# Fitting a nanobody to an RNA recognition motif

The surface this nanobody covers is a β-sheet and its neighbouring loops, with exposed phenylalanines bordered by lysines. It belongs to an RNA recognition motif (RRM) from Multiple RNA-binding domain-containing protein 1 of Kluyveromyces lactis.

Target sequence: VSIFIKNLNFSTTSQQLTEKFKPFNGFVVAQVKTKPDPKQPGKTLSMGFGFAEFKTKEQANAVISAMEGTILDGHKLQLKLSHR

Starting nanobody: DVQLVESGGGLVQAGGSLGLSCAASGTISRFNEMGWYRQAPGKQREMVATSVIDIPDDYADSAKGRFTISRDNAKNTVYLQMNSLKPEDTAVYYCNYKEFTPGSTDIQYWGQGTQVTVSS

This is the structural model for those sequences.
Amino acid sequence: VSIFIKNLNFSTTSQQLTEKFKPFNGFVVAQVKTKPDPKQPGKTLSMGFGFAEFKTKEQANAVISAMEGTILDGHKLQLKLSHR
Amino acid sequence: DVQLVESGGGLVQAGGSLGLSCAASGTISRFNEMGWYRQAPGKQREMVATSVIDIPDDYADSAKGRFTISRDNAKNTVYLQMNSLKPEDTAVYYCNYKEFTPGSTDIQYWGQGTQVTVSS
Repeated sequence: VSIFIKNLNFSTTSQQLTEKFKPFNGFVVAQVKTKPDPKQPGKTLSMGFGFAEFKTKEQANAVISAMEGTILDGHKLQLKLSHR
Repeated sequence: DVQLVESGGGLVQAGGSLGLSCAASGTISRFNEMGWYRQAPGKQREMVATSVIDIPDDYADSAKGRFTISRDNAKNTVYLQMNSLKPEDTAVYYCNYKEFTPGSTDIQYWGQGTQVTVSS
């Protein structure tokens, strides 16, 4: 079950998301979505959003309740289930 | 699978306007990116504008201030309004649908492309 994470600072990395969400029960993977940097070939830019995968909907909902509105790299996280 | 049906291309005078439309059908993910890319002869395909629900739209520098992307989520349709068109905007314009898959490669679908020709 995927959690959609938005309002990420463009500097926030997939490793940082992983570290933030890994302590929760049922954690599978976290990822910041990126696009190619048109100004620097071979480099990528954050799209300002990402995902965290959990084993059950109950675990994902618990994470949303605990983490919604918390600060990461100066930005207030916005979380919701990615599939309704 | 997702199918994309593009429309709205054609011939237009420099300084004119043109609207493109792309309707997506099939198994549509809630979290997807839809957008427009273009390819002029002898050039690489490039992003023009993209849209993700609840995320600010993204534009290539060449499109900013002249092109506007919009979405009708009920119809799974994306639009590109192109104003102040220039001959260098001449290209085949492709609709793109990208479905986000955590931890793996995103799934992409492309439209057939629609020719936009801007005459001087």

Residues are numbered sequentially along each chain, without an antibody numbering scheme. All the structures and binding outcomes here are computed from predicted complexes, and none is measured.

In the starting model, all three of the nanobody's binding loops, CDR1, CDR2 and CDR3, reach the target. Each variant is built on the best design so far, called the reference, and compared with it. Every substitution is in the nanobody.

## CDR2 and CDR3 across the sheet

What does Gly103Ile do in CDR3? The prediction is essentially unchanged, and the reference stays. Gly103 makes a backbone hydrogen bond to the target's Gln31, a kind of bond that needs no side chain. The variant's placement is too uncertain to tell whether that bond survives or the isoleucine touches anything.

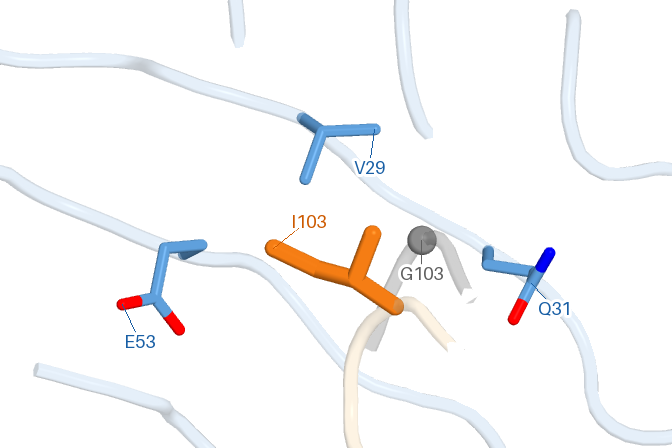
Gly103Ile near Val29, Gln31 and Glu53, with the old side chain in gray, the new one in orange and target residues in blue. The close-ups each come from a single predicted structure, whose polar contacts are dashed; some don't hold up in repeat predictions, and the text doesn't count them.

How does Asp54Ala fare in CDR2? It is expected to be a weaker binder. Asp54 rests against the target's Lys6 and forms salt bridges with Lys6 and Lys80. The variant has no reliable pose, but alanine cannot pair with a lysine, so the missing charge is a likely cause.

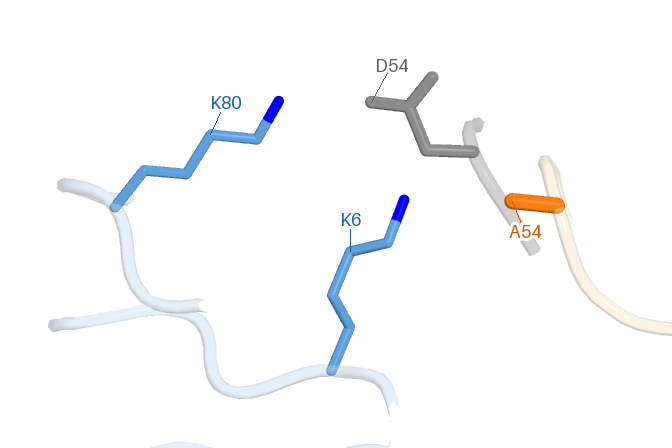
Asp54Ala beside the target's Lys6 and Lys80.

What about Ile55Arg, one position along? The modelled interface deteriorates. Ile55 packs against the target's Phe4, Lys6 and Phe49, a largely nonpolar niche. Where arginine would settle is unclear, though putting a long, positive side chain beside a lysine plausibly costs both fit and charge balance.

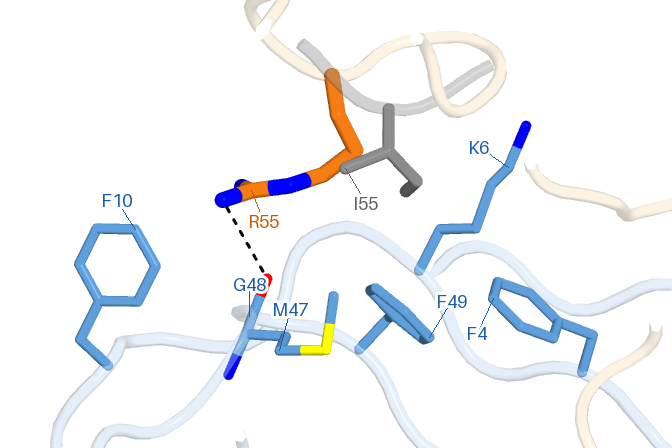
Ile55Arg among the target's Phe4, Lys6, Phe10, Met47, Gly48 and Phe49.

Where does Phe100Glu, in CDR3, leave the design? It comes out behind in the prediction. The original ring lies against the target's Lys33, Phe49 and Phe51. Glutamate could in principle pair with the lysine, but no dependable arrangement emerges, and it is probably a poor replacement for a ring among rings.

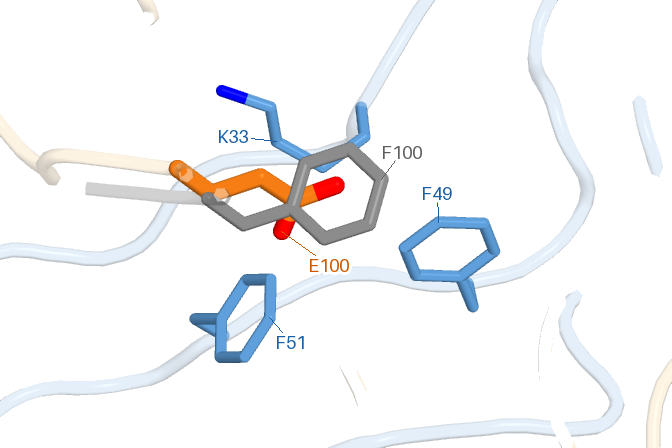
Phe100Glu laid onto the earlier design's pose, with the target's Lys33, Phe49 and Phe51.

Back in CDR2, what is the effect of Asp54Gln? It is predicted to diminish binding. Glutamine can form hydrogen bonds, but lacks the charge that pairs aspartate with the target's Lys6 and Lys80. Its own contacts are uncertain, yet together with the alanine result it suggests that polarity alone is insufficient.

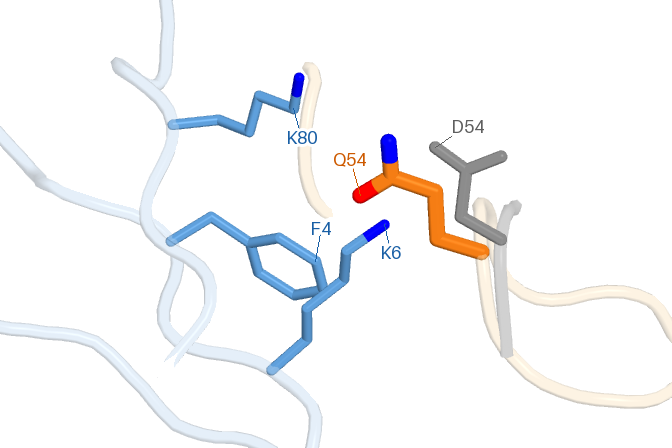
Asp54Gln with the target's Phe4, Lys6 and Lys80.

How does Asp58Lys, also in CDR2, compare? The model expects a weaker binder. Asp58 forms a salt bridge with the target's Lys35, and the substitution makes both partners positive. Repulsion is a reasonable inference, although the variant cannot be placed with confidence. The starting design remains the reference.

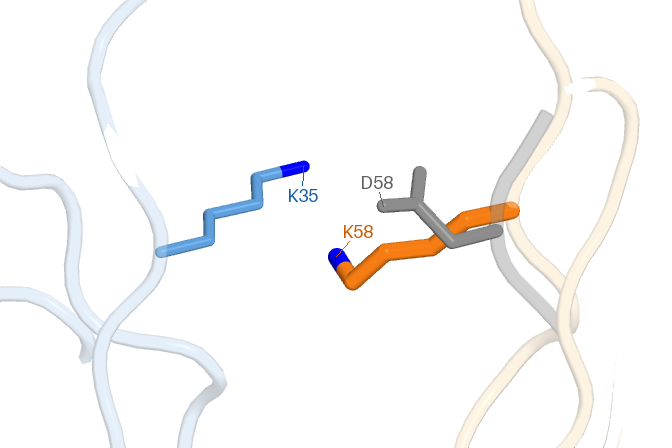
Asp58Lys next to the target's Lys35.

What happens with Ile53Thr in the same loop? The modelled interface improves, and this variant becomes the reference. Isoleucine and threonine both only graze the target's Phe4, while the nanobody's Phe31 loses its contact with the target's Phe51. The contacts do not explain the gain, though a smaller, more polar side chain may suit this marginal position.

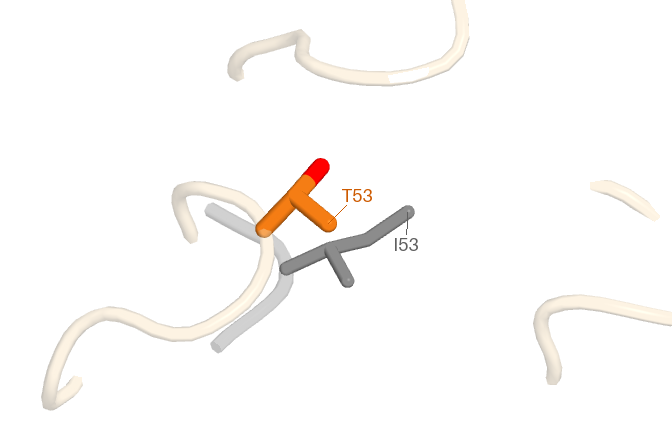
Ile53Thr, with no target residue close enough to be drawn.

And Asp54Tyr, on that background? Predicted binding falls sharply. In the reference, Asp54 has a salt bridge to the target's Lys80, and both packing and a backbone hydrogen bond with Lys6. Tyrosine yields no trustworthy pose. It removes the charge, as alanine and glutamine do, and its bulk may add a further penalty.

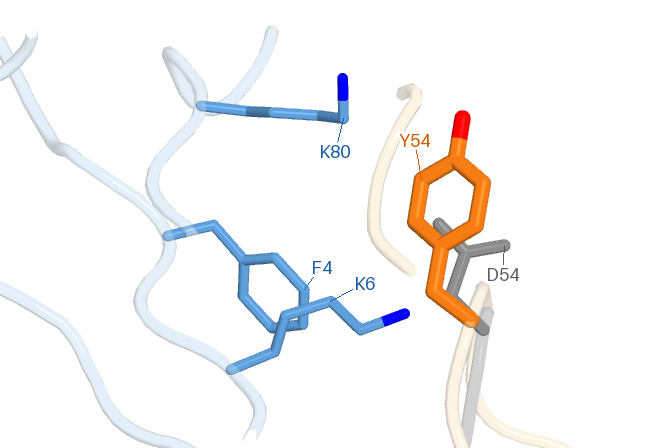
Asp54Tyr with the target's Phe4, Lys6 and Lys80.

## The target's C-terminal end and the CDR3 flanks

What does Arg30Leu do in CDR1? The prediction hardly moves, so the reference is kept. Arg30 hydrogen-bonds to the backbone of the target's Leu81, whereas leucine leans on Ser82 and His83. Trading the polar bond for nonpolar packing appears to be an even exchange.

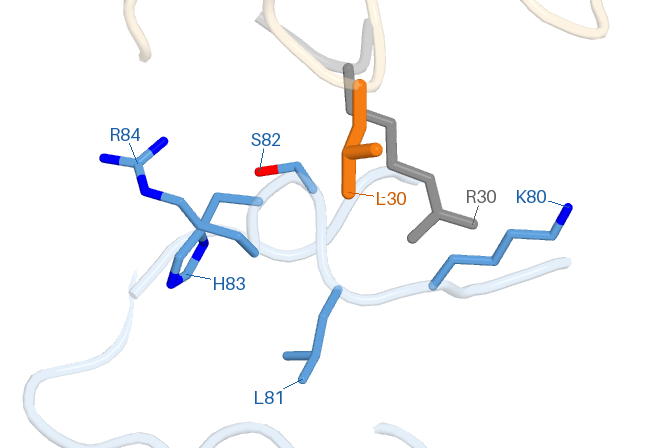
Arg30Leu beside the target's stretch from Lys80 to Arg84.

How does Glu99Asp turn out in CDR3? It comes out far behind in the prediction. Glu99 has no persistent target contact in the reference, and the variant's position is unresolved, so contacts offer no explanation. The charge is unchanged and the side chain just one carbon shorter, which suggests that reach or loop shape matters.

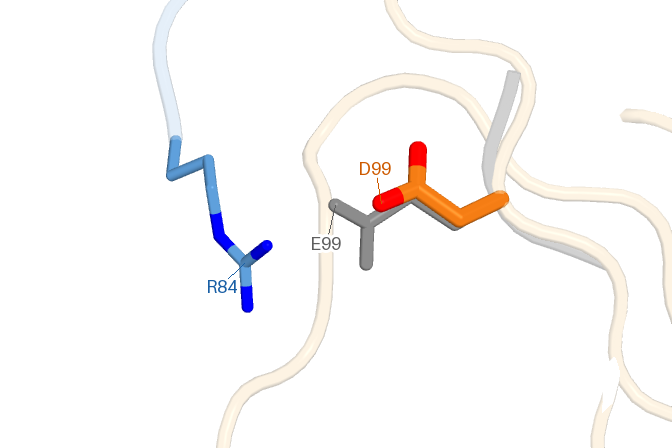
Glu99Asp laid onto the earlier design's pose, with the target's Arg84.

What about Asp106Ser, further along that loop? The modelled interface deteriorates badly. Asp106 forms a salt bridge with the target's Lys33, which a neutral serine cannot reproduce. No firm pose is found, but the result fits the emerging pattern that the target's lysines favor acidic partners.

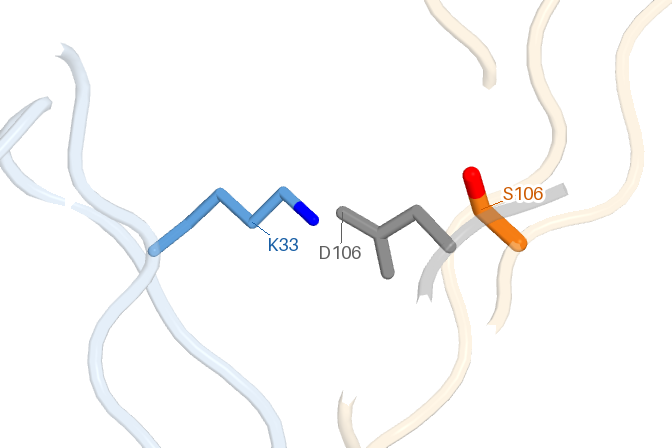
Asp106Ser next to the target's Lys33.

Returning to CDR1, how does Arg30Asp fare? It is predicted to boost binding and is carried forward. Arginine's bond to the backbone of the target's Leu81 gives way to a close association with His83. Asp30 packs against that histidine and hydrogen-bonds to its side chain and backbone, and the two backbones also bond directly. Since leucine reaches His83 without a gain, the hydrogen bonds or the negative charge probably make the difference.

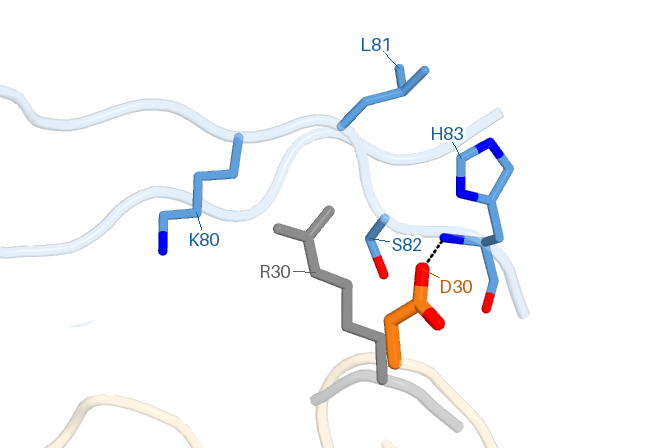
Arg30Asp with the target's Lys80, Leu81, Ser82 and His83.

## The aromatic patch and its rim

What does Pro102Val bring to CDR3? This variant comes out ahead in the prediction and takes over as the reference. Proline packs against the target's Phe51, and valine keeps that contact while reaching Val29 and Ala30. The broader nonpolar contact is the likely benefit, and removing proline's backbone constraint may help too.

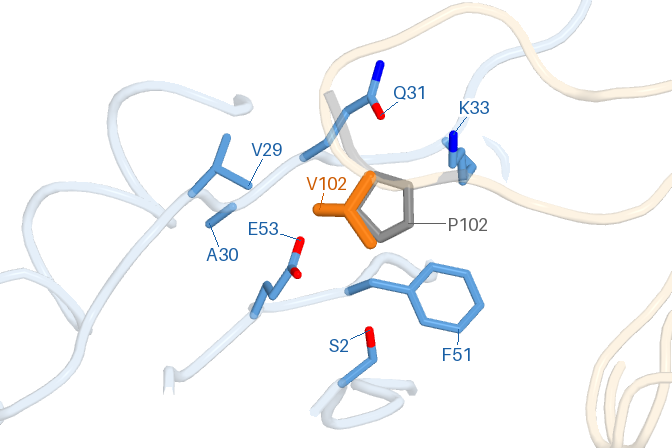
Pro102Val with the target's Val29, Ala30, Phe51 and surrounding residues.

How does Asp54Trp perform in CDR2? It is expected to be a much weaker binder. Tryptophan lies against the target's Phe4, Lys6 and Phe49, but aspartate's salt bridge to Lys80 and backbone bond to Lys6 disappear.

The disturbance spreads. The nanobody's Ile55 leaves the target's Phe4 and Lys6, both it and Phe100 pick up the target's Met47, and Asp30 loses its side-chain bond to the His83 backbone. The large ring seems to displace its neighbour, and its packing apparently cannot make up for the lost charge.

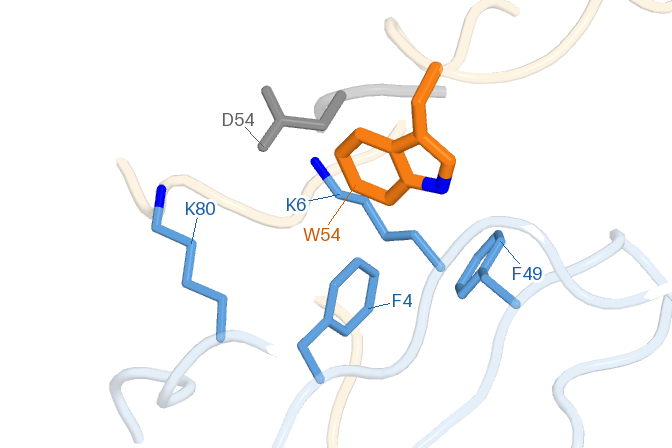
Asp54Trp among the target's Phe4, Lys6, Phe49 and Lys80.

What follows from Phe31Ile in CDR1? The modelled interface improves, making this the new reference. Phe31, by now back in contact with the target's Phe51, also touches Phe4, Lys80 and Ser82. Isoleucine retains only Phe4 and Phe51.

Meanwhile, the nanobody's Asp30 gains packing and a hydrogen bond with the target's Ser82, and Asp54 exchanges its backbone bond to Lys6 for a salt bridge. The smaller side chain may cover the aromatic patch adequately while leaving room for these polar contacts.

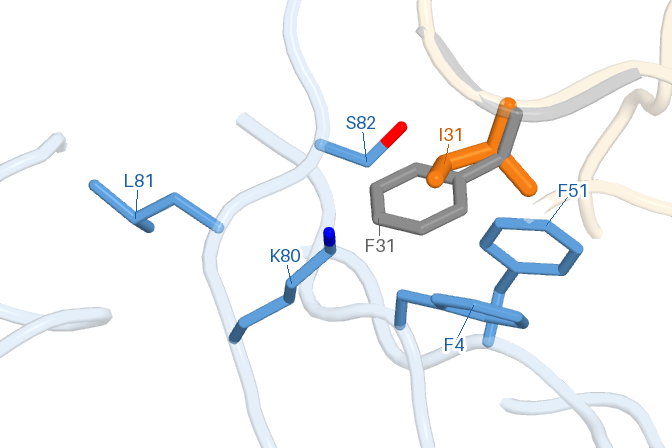
Phe31Ile with the target's Phe4, Phe51, Lys80, Leu81 and Ser82.

What about Val52Ile in CDR2? It is predicted to diminish binding greatly. Both side chains pack against the target's Phe49, and the nanobody's Val102 even gains a contact with the target's Glu53. These contacts do not account for the drop, although the extra carbon could crowd a snug site.

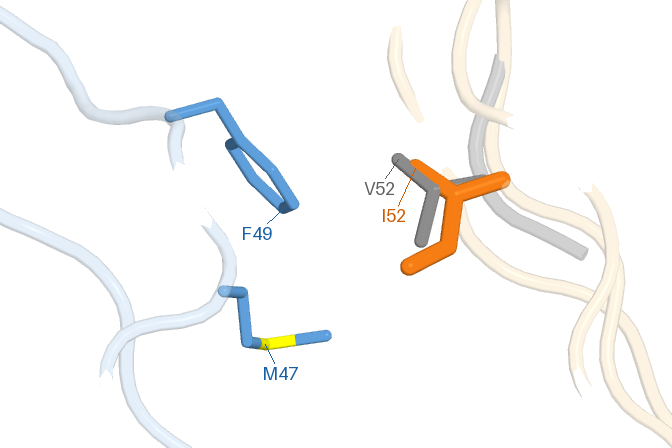
Val52Ile beside the target's Met47 and Phe49.

Where does Glu33His, in CDR1, land? It falls well behind in the prediction. Glu33 only brushes the target's Met47, and histidine makes no lasting contact. So small a change explains little. Perhaps the glutamate supports the nanobody's loops, or its charge complements this lysine-rich surface.

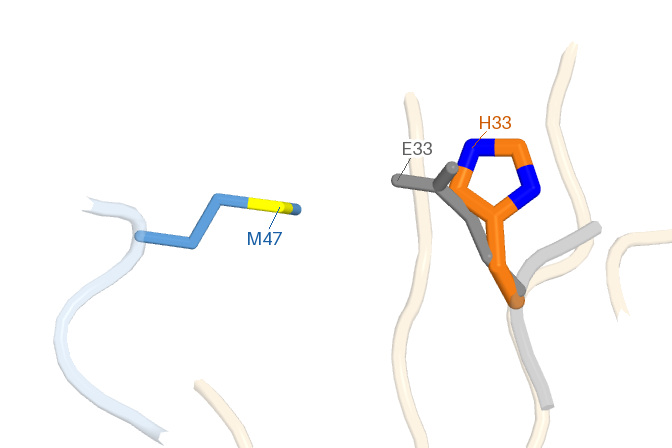
Glu33His near the target's Met47.

What is the effect of Thr101Leu in CDR3? Predicted binding is about the same, and the reference stands. Threonine and leucine both hydrogen-bond to the target's Lys33 through their backbone, which probably explains why the side chain can change with little consequence.

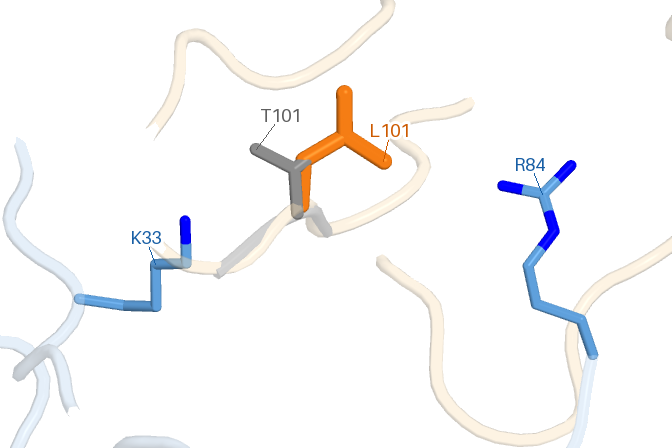
Thr101Leu with the target's Lys33 and Arg84.

## The whole interface

The best design overall carries Arg30Asp + Phe31Ile + Ile53Thr + Pro102Val. It is expected to be a much stronger binder than the starting nanobody, and its interface is predicted with confidence.

Final nanobody: DVQLVESGGGLVQAGGSLGLSCAASGTISDINEMGWYRQAPGKQREMVATSVTDIPDDYADSAKGRFTISRDNAKNTVYLQMNSLKPEDTAVYYCNYKEFTVGSTDIQYWGQGTQVTVSS

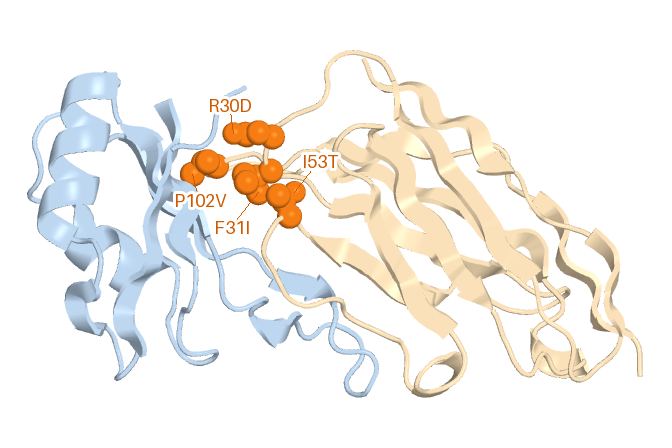
The final complex, with the target in pale blue, the nanobody in pale orange and side chains that differ from the start as orange spheres.

At the centre, the predictions favor well-sized hydrophobic side chains over the target's Phe4, Phe49 and Phe51. The nanobody supplies Ile31, Val52, Ile55, Phe100 and Val102, the last extending to the target's Val29 and Ala30. More bulk is no guarantee of a better fit, since isoleucine is preferred to phenylalanine at 31, and valine to isoleucine at 52.

Around that centre, they favor acidic residues. The nanobody's Asp54 pairs with the target's Lys6 and Lys80, Asp58 with Lys35, and Asp106 with Lys33. In the final model, Glu99 also forms a salt bridge with the target's Arg84, while Asp30 hydrogen-bonds to Ser82 and His83. Nanobody positions 101 and 103 bond through their backbones and tolerate the substitutions tried, and threonine is preferred at the marginal position 53.

The changes to avoid, according to the predictions, are putting charged residues at hydrophobic positions 55 and 100, and neutralizing or reversing the aspartates that face lysines, above all by placing a large ring at 54. Glu33 and Glu99 are also best kept, even though each shows little target contact in the design where it is substituted.